The target is a cupin from Pandoraea, with this sequence: MTASSTPSLITFAPAQAGEAIFDHPAEARRVSGNPQRVTRPFYTDALGEFDCGEWTCEPGAWCIAFGPHRQEYFSIIEGRIRISDLEGNASEFGPGDACVIPAGFEGVFEVVEPVRKHFVMFERKAT

The starting design is an 86-residue minibinder: GEEEFQRGMAAVIKRRQAELKEKYKDKLSPRVIRRFLLVLAQKLKLLVKAKGIRDIGEVEKLADEIVAEIDELVAKGLTSDKPEAQ

A model of the two together, with the target as the first chain:
Amino acid sequence: MTASSTPSLITFAPAQAGEAIFDHPAEARRVSGNPQRVTRPFYTDALGEFDCGEWTCEPGAWCIAFGPHRQEYFSIIEGRIRISDLEGNASEFGPGDACVIPAGFEGVFEVVEPVRKHFVMFERKAT
Amino acid sequence: GEEEFQRGMAAVIKRRQAELKEKYKDKLSPRVIRRFLLVLAQKLKLLVKAKGIRDIGEVEKLADEIVAEIDELVAKGLTSDKPEAQ
């Protein structure tokens, strides 16, 4: 007899969130302010390649630099952000907007109005 | 006018970026240098906007202060070359 269990759905209900993680941008990367960031993880796969949850942040700005195997999808639930590239080209995102930050991206992430976003980080770990 | 001010601010940024790049070209990795050039440009633009500055002399003073902050970070060894996301 084979016993099998299929995994249950992971909803973004508050009861399913992991413990909140509080942090700030690294000092050497800060552009404006020292905003508190809060991550509420909802799911991470066994290899740590697929990581998703909810994220909030106070107004501020810092440099981001994604490695060659890490990318992020996000959608904005509340607030407003602006992301600019190395050439200074900027895009703004508000409620209902979505974006992919592709692997290798470098630029500045700015929180213009206190933001809440849902995100998926994907980072290939194995070759 | 506004166009002349923006051109002046761009010139201040470009000059300070060139100086930082030359100062650290043999001491820091290209990625770390690029990060500090970006910090300088973006921090200056946001401060000028937030404070309503329209005087190029004040822009230059702020740029010098930001360069000094970057120099201090380098002196403290806060120069990690690792990628950072989020």

The site combines a target loop running from A26 to S32 with nearby strands that include W62 to F66 and E106 to V108. The binder approaches it with helix 2, the end of helix 3 and a C-terminal tail. All structures and binding outcomes here come from prediction, and none has been measured. Each mutant alters the binder and is compared with the current lead, initially the starting design.

## Mutant 1: K82F

What happens when a lysine in the tail becomes aromatic?

Result: K82F is predicted to weaken binding greatly. The backbone of K82 hydrogen-bonds to target R29, but the mutant has no reliable docked structure. Phenylalanine has the same backbone groups, so its ring may disturb how the tail lies.

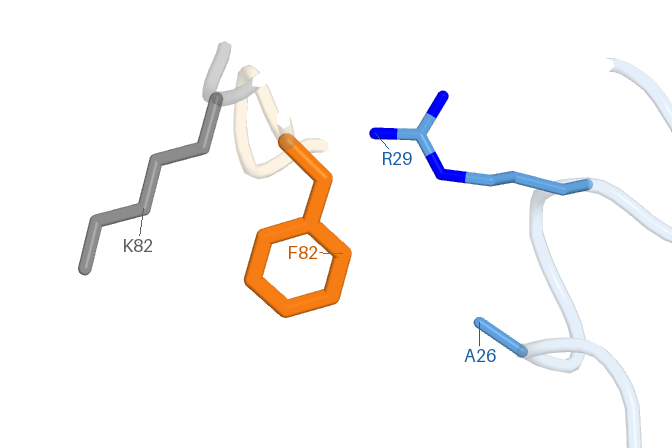
K82F near target A26 and R29, overlaid on the lead's pose, with the old side chain gray, the new one orange and target residues blue. Here and below, any dashes link polar atoms that lie close in one sampled model; the description keeps to bonds found in a majority of the models.

## Mutant 2: R34Y, L38H, K82Y

How do three new rings fare, two on helix 2 and one in the tail?

Result: Predicted binding is far weaker, with no dependable placement. Tyrosine cannot reproduce the salt bridge from R34 to target E106, and histidine is more polar than L38, which rests on target C63, G107 and V108. Position 82 is aromatic again, so any of these mutations could be responsible.

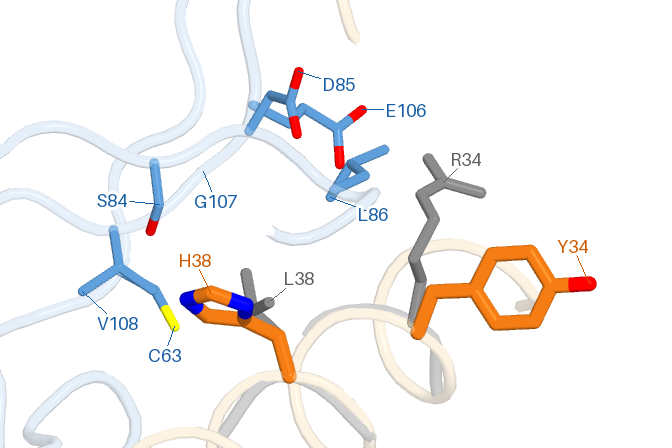
L38H and R34Y overlaid on the lead's pose, near target C63, E106 and V108.

## Mutant 3: R35E, L46I, A85I

What about a charge reversal on helix 2, together with isoleucines there and in the tail?

Result: The trio is predicted to weaken binding sharply. R35 lies against target R29 and C63, so glutamate might seem a good partner for that arginine, yet the complex becomes uncertain. L46 only grazes the target, while A85 sits against target F66 and R70, where isoleucine may be crowded. The effects cannot be separated.

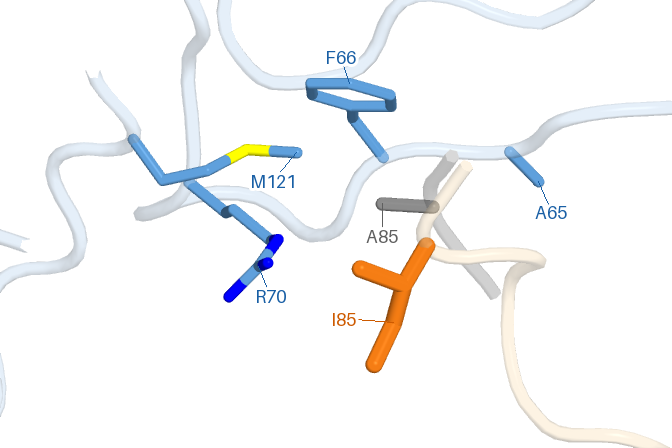
A85I overlaid on the lead's pose, near target F66 and R70.

## Mutant 4: R35K

Can lysine stand in for arginine on helix 2?

Result: R35K is predicted to weaken binding severely, and no trustworthy pose emerges. Charge is conserved, which suggests that arginine's reach or flat guanidinium group matters beside target R29 and C63.

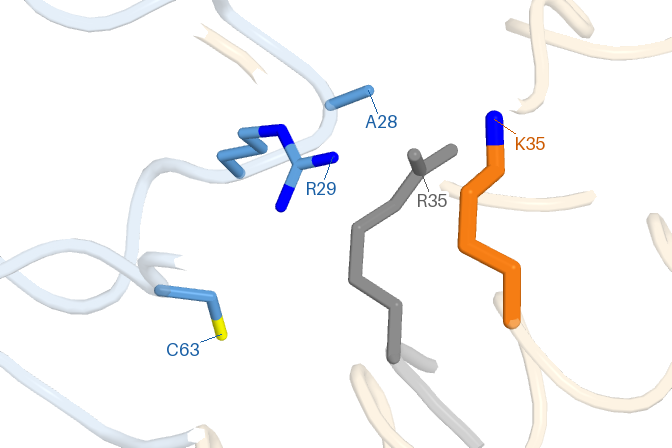
R35K with target A28, R29 and C63.

## Mutant 5: K27E, Q42M, P83E

What follows from two loop glutamates and a methionine on helix 2?

Result: Predicted binding is about the same, and the lead stays. E83 adds a salt bridge to target R70 and a hydrogen bond to the target G67 backbone, but approaches the like-charged target E123. M42 keeps glutamine's contact with target V108 while losing V31, and binder K76 loses its salt bridge to target E27. Binder position 27 makes no steady contact either way. Gains and losses may cancel.

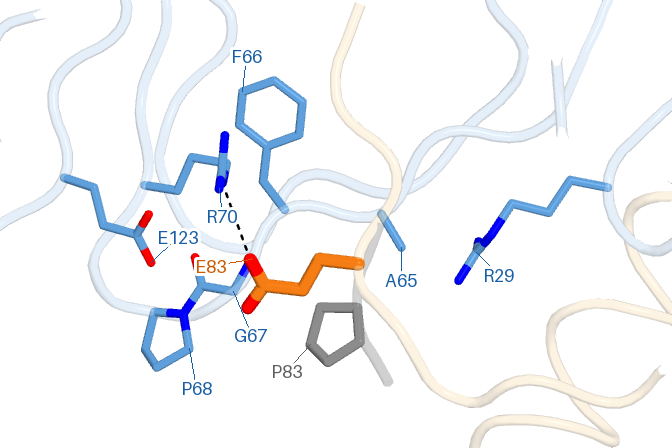
P83E with target G67, R70 and E123.

## Mutant 6: L38Q, K76R, L78F

How does a polar residue on helix 2 combine with larger ones around the end of helix 3?

Result: A large loss of binding is predicted, without a reliable complex. Glutamine puts an amide where L38 meets a mostly nonpolar patch, a plausible cost. However, K76 and L78, both touching target E27, change too.

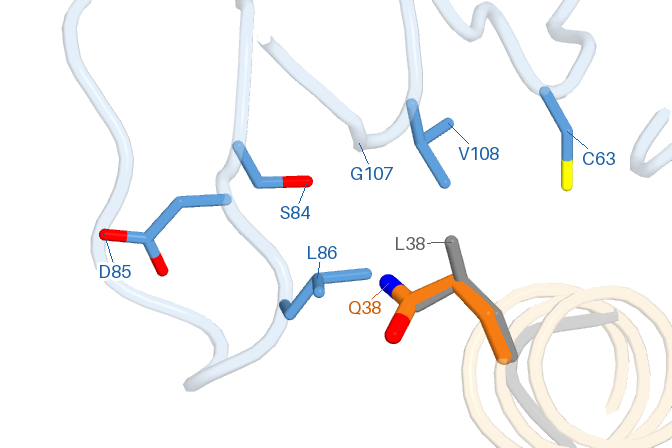
L38Q overlaid on the lead's pose, near target C63, G107 and V108.

## Mutant 7: R35L

Does a hydrophobic side chain suit position 35?

Result: R35L is predicted to weaken binding. Leucine hardly reaches target R29 and C63. Binder V39 now meets C63, and binder R31 bonds to the target A65 backbone while nearing R29. Meanwhile binder E84 loses its backbone bond to A65, and K76 its salt bridge. Leucine does less harm than lysine, so positive charge alone seems not to explain arginine's value.

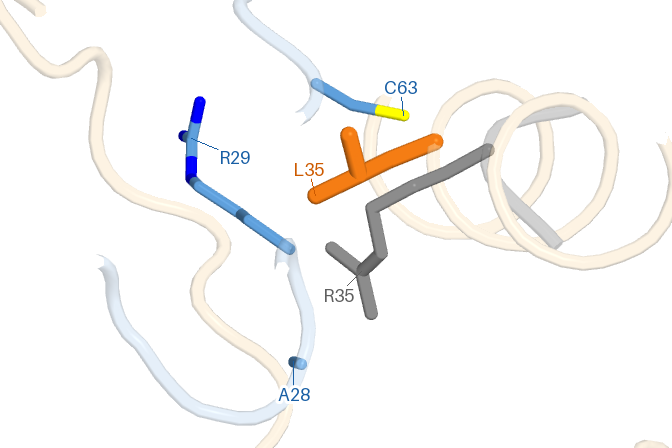
R35L with target A28, R29 and C63.

## Mutant 8: F36I

What if a ring on helix 2 becomes a branched aliphatic side chain?

Result: Binding is predicted to weaken greatly, leaving the pose unresolved. F36 touches only target A28, which hardly explains so large an effect. The ring may also support the binder's own fold.

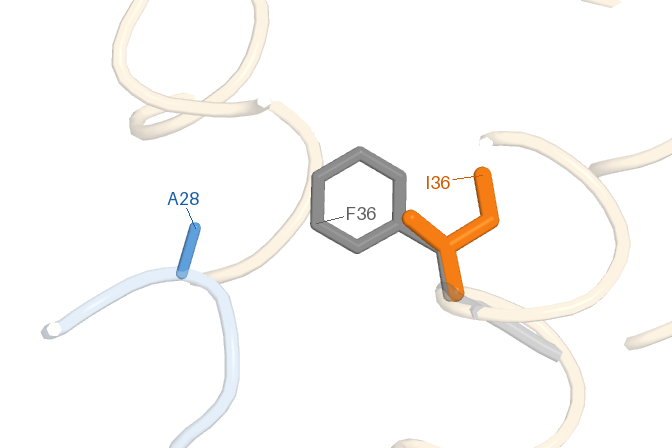
F36I with target A28.

## Mutant 9: Q42F, D71N, A85G

What comes of a ring on helix 2, an amide on helix 3 and a glycine in the tail?

Result: The trio is predicted to strengthen binding greatly and becomes the current lead. F42 keeps the contacts with target V31 and V108 and adds S84, plausibly covering this surface better than glutamine. G85 eases away from target F66 and R70, and position 71 still makes no steady contact. All three mutations carry forward, and none can take the credit alone.

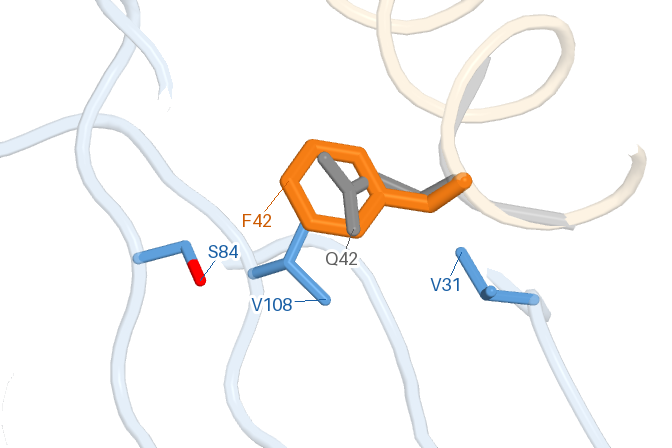
Q42F with target V31, S84 and V108.

## Mutant 10: V39I

What does one extra carbon on helix 2 do?

Result: V39I is predicted to strengthen binding and joins the current lead. Valine only brushes the target, whereas isoleucine settles against target R29 and C63, probably filling a small gap. Binder R35 gains a hydrogen bond to the target A28 backbone, although F36 loses contact with A28 and F42 with target V31.

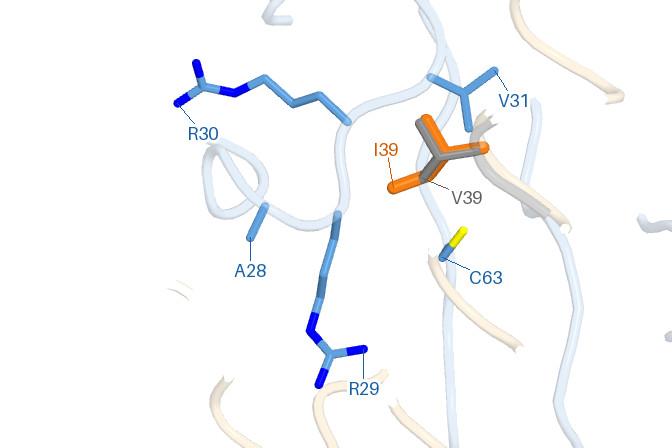
V39I with target A28, R29 and C63.

## Mutant 11: K43V

Can valine replace a lysine further along helix 2?

Result: K43V is predicted to weaken binding drastically, with no credible docking. K43 lies against target V31, and a short, branched side chain may be unable to mimic its long, flexible one.

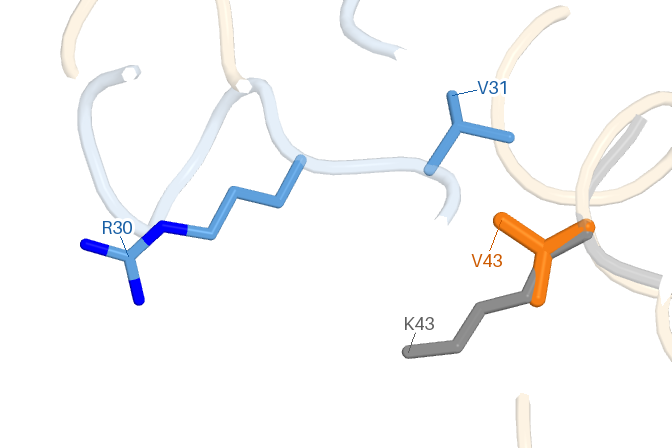
K43V overlaid on the lead's pose, near target R30 and V31.

## Mutant 12: K43H

How does histidine fare in the same place?

Result: Predicted binding is again far weaker. H43 still touches target V31 and even hydrogen-bonds to its backbone, while binder R35 loses its bond to target A28. These contacts do not account for the size of the drop. Both replacements give up lysine's length and full charge, either of which may matter.

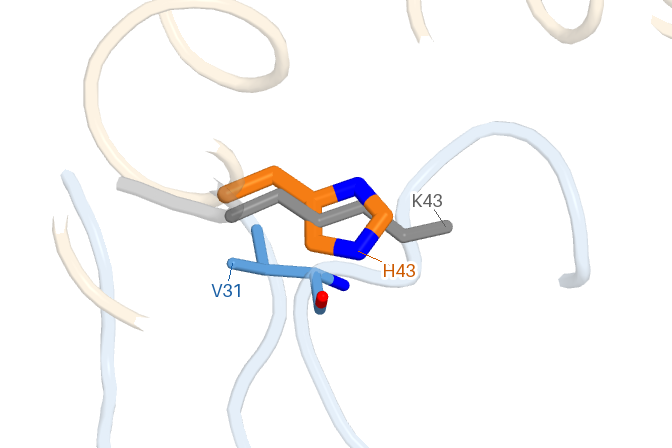
K43H with target V31.

## Mutant 13: Q86K

What happens when the last residue gains a positive side chain?

Result: Q86K leaves predicted binding essentially unchanged and is not kept. Lysine retains contact with target M121 but trades W55 for F119, and the backbone bond to target W62 disappears. The tail's tip appears to have alternative resting places.

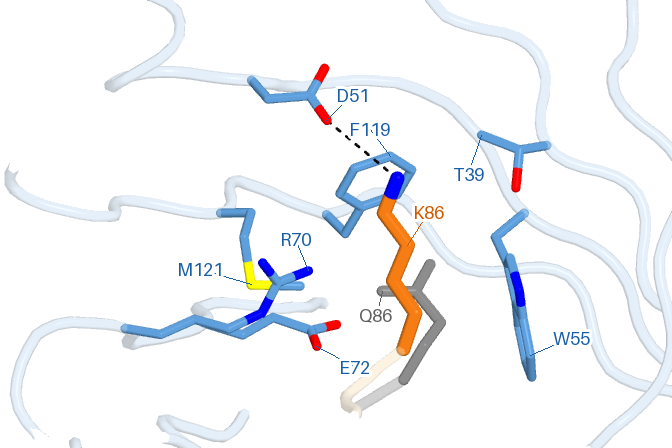
Q86K with target W55, F119 and M121.

## Mutant 14: R35A, F42Y, L78Y

What about an alanine on helix 2, with tyrosines there and just after helix 3?

Result: The set is predicted to weaken binding greatly, despite new contacts. Y42 hydrogen-bonds to target S84 and regains V31, Y78 meets target E27, and the tail gains contacts with target F66 and R37. However, A35 loses arginine's packing and its bond to target A28, binder L38 leaves target V108, and the K76 salt bridge goes. Earlier mutants make R35A a likely culprit, though it is not isolated.

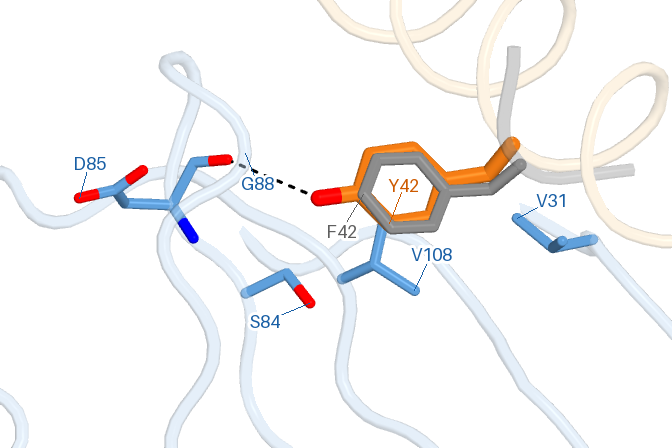
F42Y with target V31, S84 and V108.

## Mutant 15: L73Y

How does helix 3 respond to a larger, aromatic residue?

Result: Predicted binding holds about level, so the lead stays. Tyrosine rests on target E27 and A28, as leucine does. Binder F42 and P83 pick up target V31 and F66 respectively, perhaps offsetting the loss of the K76 salt bridge.

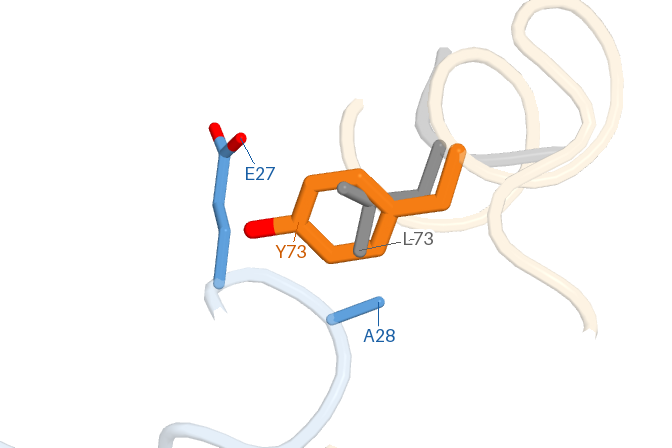
L73Y with target E27 and A28.

## Mutant 16: P83A

What if the tail's proline becomes alanine?

Result: No real change in binding is predicted, and P83A is not kept. Proline sits against target G67, while alanine only skims it. Neither that contact nor proline's rigidity seems essential.

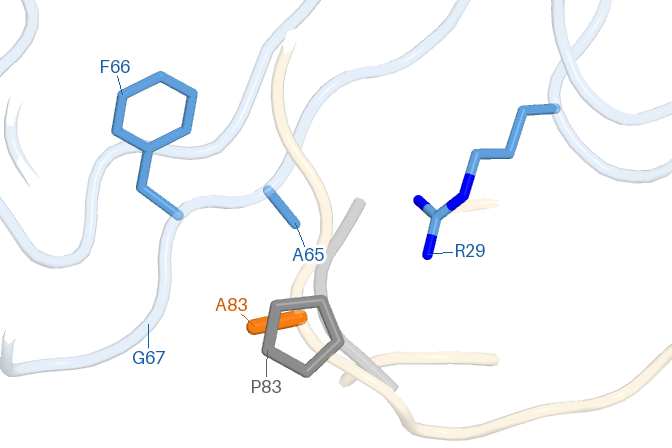
P83A with target F66 and G67.

## Mutant 17: F42I, L73Q, L78Q

What follows when isoleucine replaces a ring and two leucines become glutamine?

Result: The combination is predicted to weaken binding sharply, with no settled pose. Isoleucine may cover target S84 and V108 less well than F42, and the glutamines reduce hydrophobic surface near target E27 and A28. Their separate costs are unknown.

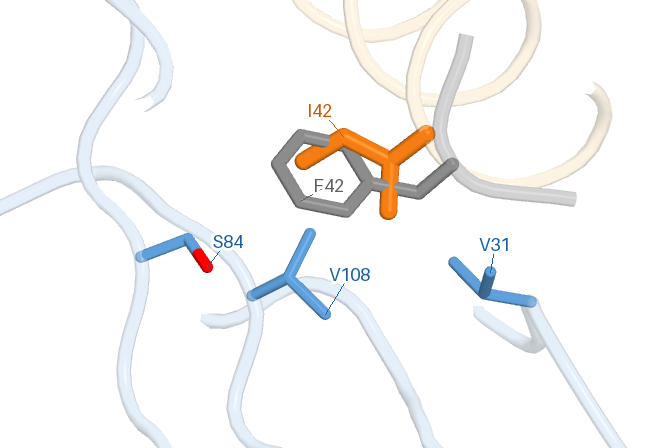
F42I with target V31, S84 and V108.

## Mutant 18: R35K, L38F, L78M

How do three swaps fare that each preserve charge or hydrophobicity?

Result: Predicted binding falls steeply, and the placement is unreliable. R35K was very costly alone and may suffice here. Phenylalanine could also crowd the spot where L38 meets target C63, L86, G107 and V108, whereas L78 has only a glancing contact to lose.

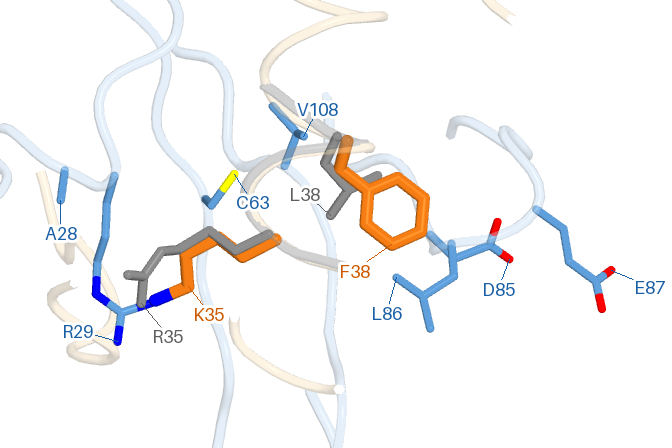
L38F and R35K overlaid on the lead's pose, near target R29, C63, L86 and V108.

## The final design

The best design is mutant 10, carrying V39I, Q42F, D71N and A85G: GEEEFQRGMAAVIKRRQAELKEKYKDKLSPRVIRRFLLILAFKLKLLVKAKGIRDIGEVEKLADEIVAEINELVAKGLTSDKPEGQ

Its interface is modelled with confidence, and it is predicted to bind far more strongly than the starting design.

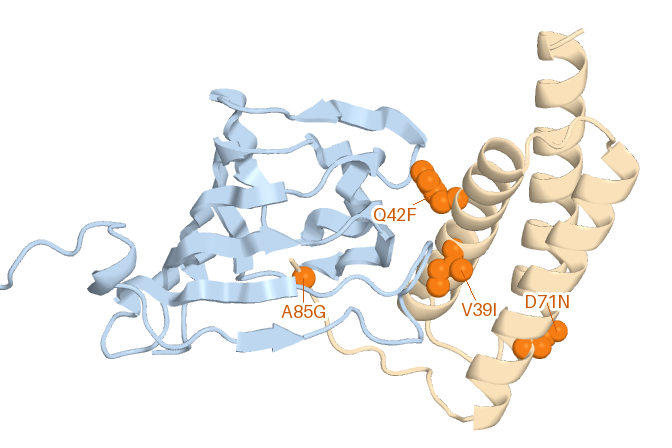
The final complex, with the target pale blue, the binder pale orange and side chains that differ from the start as orange spheres.

## What this target wants

The predictions favor a helix 2 with hydrophobic side chains at its center: L38 and I39 around target C63, and F42 on target S84 and V108. Isoleucine at 39 is the only gain traced to a single mutation. F42 arrives with N71 and G85, and L38 is only ever replaced alongside other residues.

Around this center, they favor arginine at binder 35, reaching the target A28 backbone despite the neighboring positive charge, along with lysine at 43 and phenylalanine at 36. Binder R31 and R34 pair with target E106, and K76 with target E27. The tail holds target R29 through the K82 backbone and an E84 salt bridge, while binder positions 73, 83 and 86 tolerate the substitutions tried.

The predictions argue against replacing R35, even with lysine, and against isoleucine at 36, valine or histidine at 43, and a ring at 82. A conservative swap or an added hydrogen bond is no guarantee of better predicted binding at this site.